# Recognition of a TlpA family protein disulfide reductase by a two-helix minibinder

The target is a TlpA family protein disulfide reductase from Catalimonadaceae, shown here as a sequence that may be one domain of the protein.

Target sequence: MKSLFSILLFLMIAPNLVGQNIPALSFEELDNRIRQENEADVLVVNFWATWCKPCIKELPYFDSLQTVYPEKKVKVLLVSLDMELASAEKYQQRKGIQSEVLYLDETDHNAWIDRISNNWSGAIPATLFIPASGEEKFHEGEFSAETLFAQVNQLLNP

Starting binder sequence: EWLWFFFLFFFFFHFTFFFQRWRRREERREIEEELEDAEQQLERLEAQERNNNDPDNRRIQNILKQEIQEQIESLRERLRELA

In silico complex, binder last:
Amino acid sequence: MKSLFSILLFLMIAPNLVGQNIPALSFEELDNRIRQENEADVLVVNFWATWCKPCIKELPYFDSLQTVYPEKKVKVLLVSLDMELASAEKYQQRKGIQSEVLYLDETDHNAWIDRISNNWSGAIPATLFIPASGEEKFHEGEFSAETLFAQVNQLLNP
Amino acid sequence: EWLWFFFLFFFFFHFTFFFQRWRRREERREIEEELEDAEQQLERLEAQERNNNDPDNRRIQNILKQEIQEQIESLRERLRELA
């Protein structure tokens, strides 16, 4: 009887040893998540894939944002455009990505790219910044740590 | 004292040599996994291209295909350097 209480408490505080499940979203589900369900002062939506070398190079900088800022101030969403969910899952687990990862389950990229930004070529990396007030900002291309943090700081303190 | 010095030196030398070999082996394995995955993703993209006639979608798919192919070549070059 006494050891059951200890086992129950241990289970409640056990470390998160299993990697986070990456939800597979339609574009409509993603759009709802980023435009209707956002509660952060600045939402950072980064589009990446495991086969995209500049995306991989900048990923640690996005994770650093999520380490530095509480989620109410800055929320990072890493949206994988990999052809297979398993590719993103293996990469997340291998590299220990801490930011929330989503998988965009859309085979026709042309159907939704313009709804993110009219001037987006479809190339990655690309990042959409959504402040709680003010205009969205879209950036096609790679960030340095310095340029990424400067962009986020500007949106937090306009 | 001299025997302990030689044992410590021999152990440190052996450890650094083994660690270097292990690190190279791990790097090679990681690159091989990334290459296999990239090749599989390219095959899936090419299969999707065959089923879609939209010129705008083909333009975007060509951008993505080029990026995957460049990554594949980069990974192959890194493997050659480790050979």

Nothing here was measured in a laboratory: the structures were modelled, and each effect was called from how well a structure prediction model scored the interface.

## H109 and W51 beneath the second helix

The first variant carried two replacements in the binder's second helix, I60->H and E67->W. The complex between the target and this variant was predicted to bind far less tightly than the reference, meaning the best design so far, which at this point was the starting design. In the reference, I60 lay against the target's H109, N110 and I113, while E67 rested on the target's W51. In the variant, neither new side chain could be placed with confidence. Histidine is more polar than isoleucine and may have suited the greasy contact with I113 less well, but the two replacements were made together and their effects cannot be separated. The starting design remained the reference.

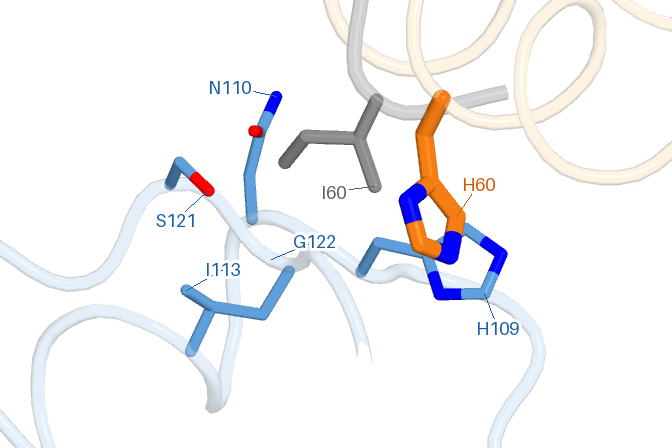
I60->H in the binder, with the old side chain in gray, the new one in orange and the target's H109, N110, I113, S121 and G122 in blue. Here and below, any dashes link polar atoms that lie close in one sampled model; the discussion ignores those that don't recur across predictions.

## The target loop from L81 to E84

The next variant combined Q41->K and L45->W, both in the binder's first helix. Against the target, the pair made for a much worse binder, according to the prediction. Q41 had been one of the busiest residues in the interface. It hydrogen-bonded to the target's T50, W51, D82 and S87 and to the backbone of M83, and it also lay against W51, D82 and M83. L45 had covered M83. Neither replacement settled into a reliable position. Lysine cannot both donate and accept hydrogen bonds as glutamine's amide can, which may have cost part of that network, though the bulkier tryptophan at 45 could equally have been to blame. The reference was unchanged.

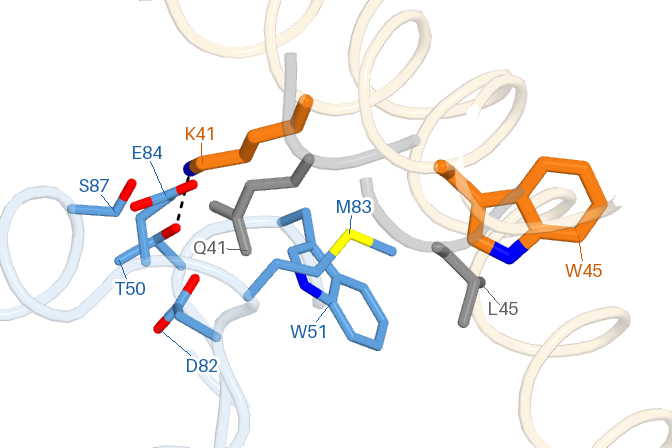
Q41->K and L45->W in the binder, with the target's T50, W51, D82, M83, E84 and S87.

Another variant paired R44->M, in the first helix, with S74->D, near the end of the second. With both in the sequence, affinity was predicted to be higher, by a plain margin. R44 had formed a salt bridge with the target's E84 and a hydrogen bond to the backbone of M83. M44 gave up both but still lay against M83 and E84, and the binder's Q40 now hydrogen-bonded to E84. At the other site, S74 had made only slight contact with the target's K53, whereas D74 sat against it and formed a salt bridge. An acid facing a lysine is a natural match and may have helped, but the pair was never split, so neither replacement can claim the gain. Both were carried forward in the new reference.

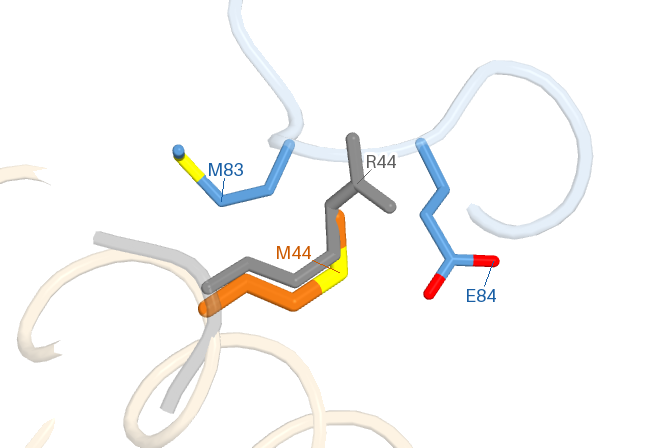
R44->M in the binder, with the target's M83 and E84.

## The face of W51

Q71->R changed a second-helix residue that lay against the target's W51. Model output for this variant indicated impaired binding to the target, a plain loss rather than a drastic one. The glutamine's contact with W51 was not replaced by any dependable contact from the arginine. Arginine is longer and positively charged, and with the target's K53 close by, repulsion between like charges is one possible reason. Q71 was kept.

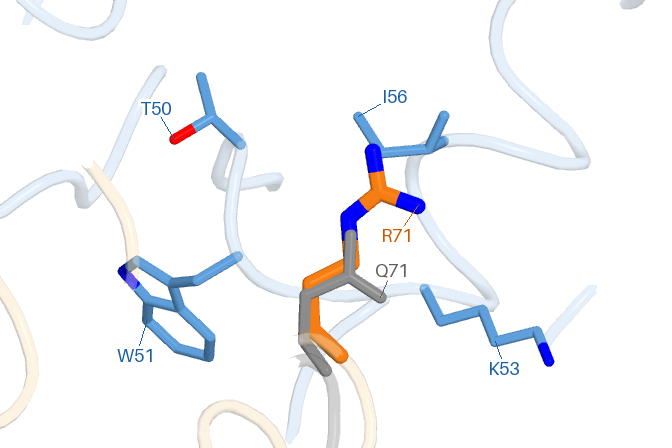
Q71->R in the binder, with the target's T50, W51, K53 and I56.

I68->F was made one turn earlier on the same helix. The complex between the target and the I68->F variant was predicted to bind far less tightly than the reference. I68 had rested on W51, and the phenylalanine that took its place had no trustworthy position. Both residues are hydrophobic, so a lack of greasy character does not explain the loss. The larger, flat ring may simply have been too big for the space that isoleucine filled. The reference kept I68.

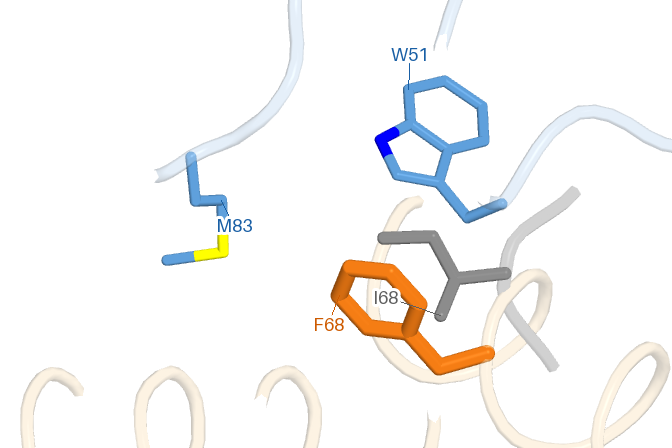
I68->F in the binder, with the target's W51 and M83.

## S87 and the positions outside the contact

D37->S replaced an acidic residue of the first helix. Against the target, it made for a much worse binder, as modelled. D37 had hydrogen-bonded to the target's S87 and lain against it, despite sitting near the like-charged D82. Serine removed that unfavorable pairing of charges, yet its own position could not be modelled reliably. It is shorter than aspartate and may not have reached S87 as well. D37 stayed in the reference.

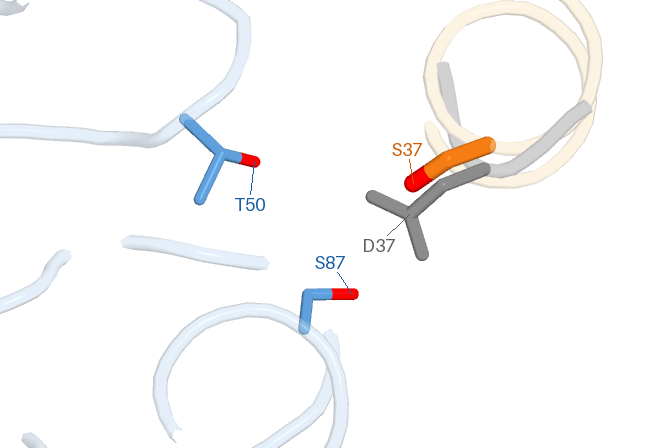
D37->S in the binder, with the target's T50 and S87.

N52->E fell in the loop between the two helices. With this replacement in the sequence, affinity was predicted to be higher, again by a plain margin. Neither N52 nor E52 held a lasting contact with the target. The one recorded change was elsewhere, where the binder's N57 gained a hydrogen bond to the target's D108. The contacts do not show how residue 52 could have brought this about, so the gain remains unexplained. N52->E joined R44->M and S74->D in the reference.

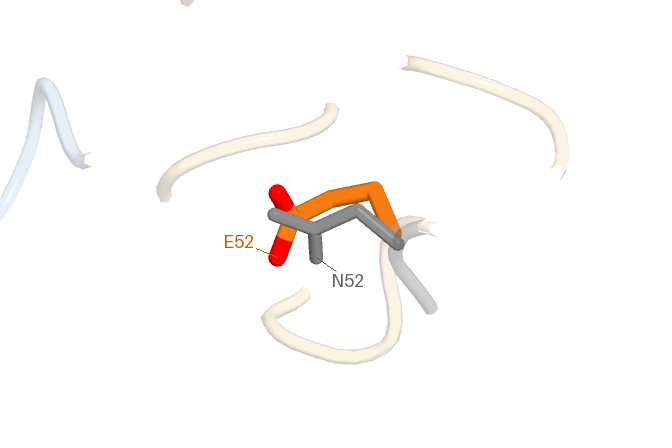
N52->E in the binder, with no target residue close enough to be drawn.

R29->E reversed a charge early in the first helix. Model output for it indicated essentially unaltered binding to the target. Neither the arginine nor the glutamate made a stable contact with the target, which fits the absence of a clear effect. The reference kept R29.

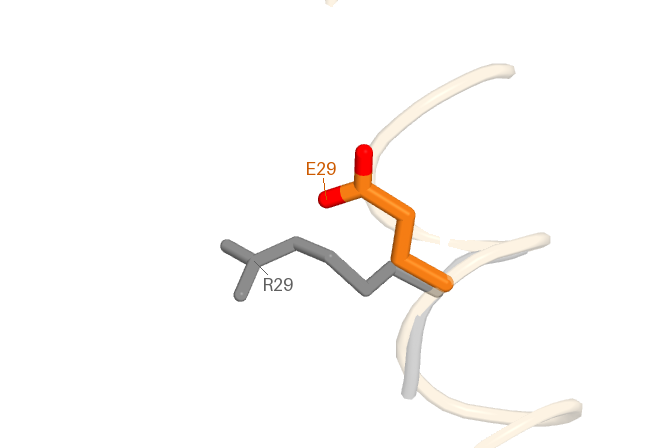
R29->E in the binder, with no target residue close enough to be drawn.

## Between W51, L81 and H109

L64->W enlarged a hydrophobic residue in the middle of the second helix. The complex between the target and the L64->W variant was predicted to bind far more tightly than the reference. L64 had lain against the target's W51 alone. W64 covered W51, L81 and H109 and added a hydrogen bond to the backbone of G122. Nearby, D37 still lay against S87 but now also came close to the like-charged E84, a small blemish beside the new contacts. Tryptophan offers a broad aromatic surface along with a polar group, and that combination probably accounts for much of the gain. L64->W was carried forward with the three earlier replacements.

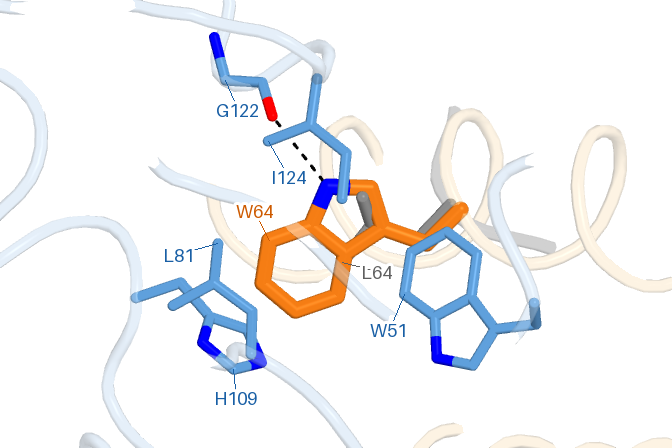
L64->W in the binder, with the target's W51, L81, H109, G122 and I124.

## The basic patch at R94 and K95, and the edge at N110

One variant joined E34->K and L45->A, both in the first helix. Against the target, the pair made for a much worse binder in the prediction. E34 had formed a salt bridge with the target's R94, and L45 had lain against M83. Both contacts lost their reliable placement. Lysine set a positive charge beside the basic R94 and K95, where repulsion is likely, while alanine offered M83 less surface than leucine. Either change might have done the damage, and the reference stood.

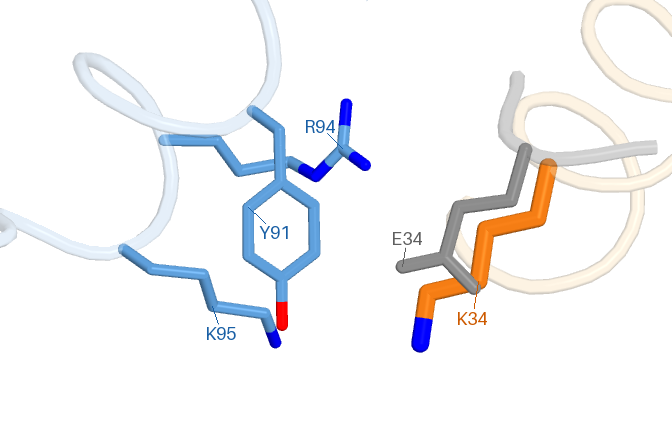
E34->K in the binder, with the target's Y91, R94 and K95.

A38->V in the first helix and D56->A at the start of the second were tried together. With both in the sequence, affinity was predicted to be about unchanged. V38 gained a contact with W51 that A38 had lacked, and A56 still touched N110 as D56 had. Elsewhere, D37 gained a salt bridge with the target's K90, while Q41 lost its hydrogen bond to W51. These gains and losses may have offset one another. Neither replacement was adopted.

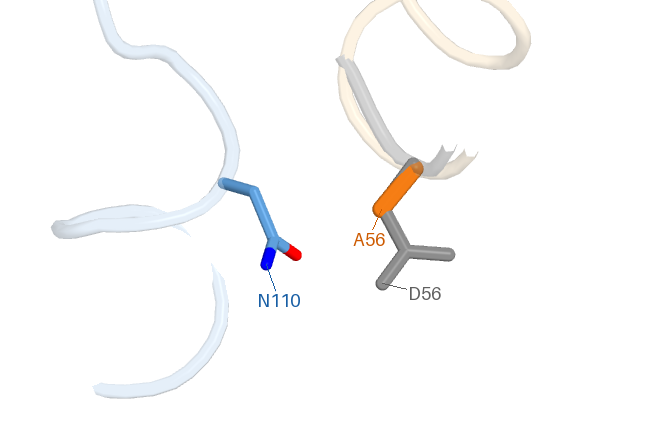
D56->A in the binder, with the target's N110.

R29->E returned, this time with I63->M in the second helix. Model output for the pair indicated nearly unaltered binding to the target. I63 had lain against the target's A123, and M63 kept that contact while reaching G122 as well. Since both side chains are hydrophobic and of similar size, a small effect is unsurprising. The reference kept R29 and I63.

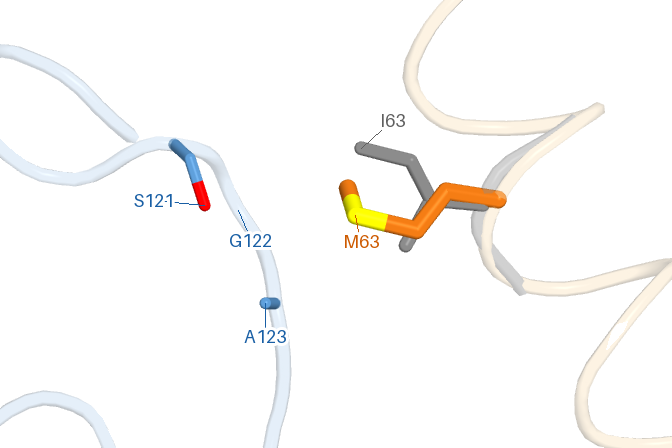
I63->M in the binder, with the target's S121, G122 and A123.

D56->L and E67->K formed another pair in the second helix. The complex between the target and this variant was predicted to bind about as tightly as the reference. L56 still lay against N110, and K67 still rested on W51, so the main contacts survived both changes. That persistence probably explains the flat result. D56 and E67 were retained.

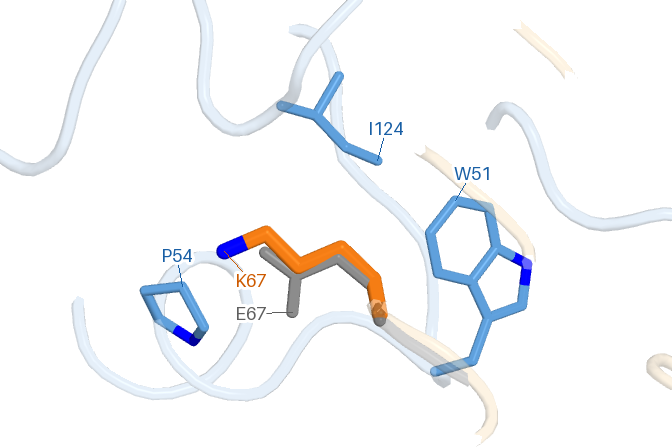
E67->K in the binder, with the target's W51, P54 and I124.

E34->M tested the basic patch with an uncharged side chain. Against the target, it made for a binder predicted to be much the same. M34 still lay against R94 but lost E34's salt bridge. The neighboring E30 formed a salt bridge with R94 instead, which may have made up for the loss. E34 remained in the reference.

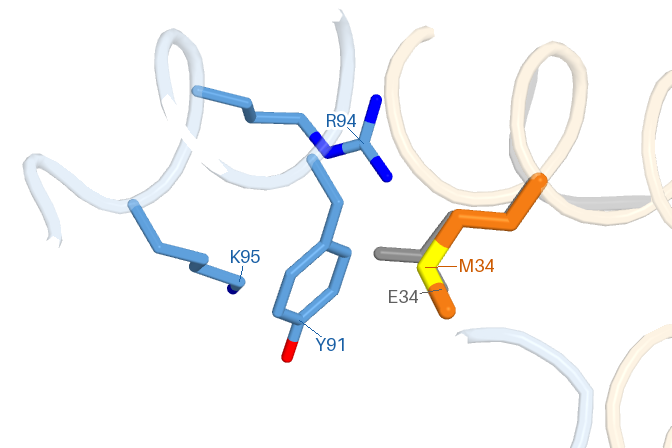
E34->M in the binder, with the target's Y91, R94 and K95.

D56->A was also made alone. With it in the sequence, affinity was predicted to be about unchanged. Aspartate and alanine both touched N110, so the acid's charge appeared to add little here. The reference was not altered.

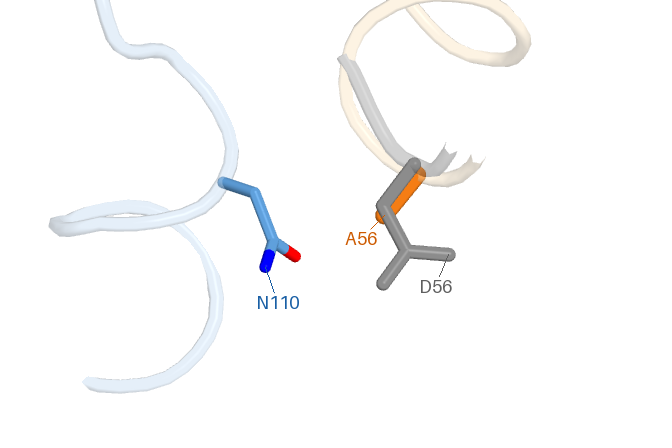
D56->A in the binder, with the target's N110.

## The best design

The overall best was the reference that had stood since L64->W. It differs from the starting design by R44->M, S74->D, N52->E and L64->W, and it was predicted to bind far more tightly.

Best binder sequence: EWLWFFFLFFFFFHFTFFFQRWRRREERREIEEELEDAEQQLEMLEAQERNENDPDNRRIQNIWKQEIQEQIEDLRERLRELA

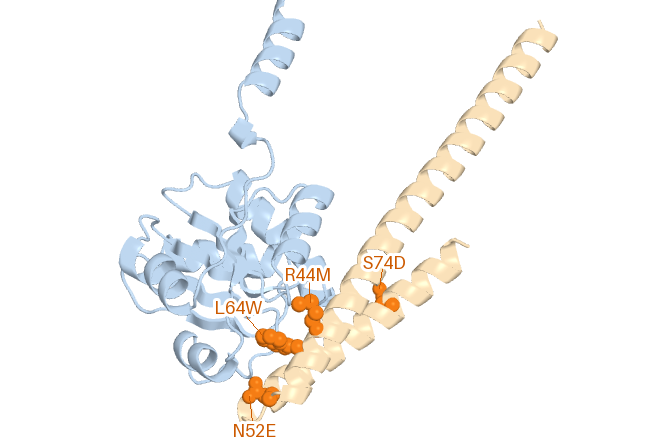
The whole complex, with the target in pale blue, the binder in pale orange and the side chains that differ from the start as orange spheres.

## What this target wants from a binder

The predictions favor a second helix that covers the target's W51 with well-fitted side chains. Position 64 is the clearest case: a large aromatic residue there spans W51, L81 and H109 and was strongly preferred to leucine. Bulk is not welcome everywhere, since phenylalanine at 68 was strongly disfavored against isoleucine. At 71, glutamine is preferred to arginine. Position 63 appears to accept either isoleucine or methionine. Position 67 seems to tolerate lysine, while tryptophan there failed only in company with I60->H, so the fault is unassigned.

On the first helix, the predictions favor an aspartate at 37 to engage S87. Q41 and L45 are best left alone, with some doubt, because each was changed only within a pair. At 34, acid and methionine scored alike, so the salt bridge with R94 does not look essential. Lysine is best avoided beside R94 and K95, although its one trial also altered L45.

Methionine at 44 against M83 and E84, and an acid at 74 facing K53, were favored together, and their shares are unknown. Glutamate at 52 was favored for reasons the contacts do not reveal. Positions 29 and 56 appear permissive, and changes there offer little prospect of improvement.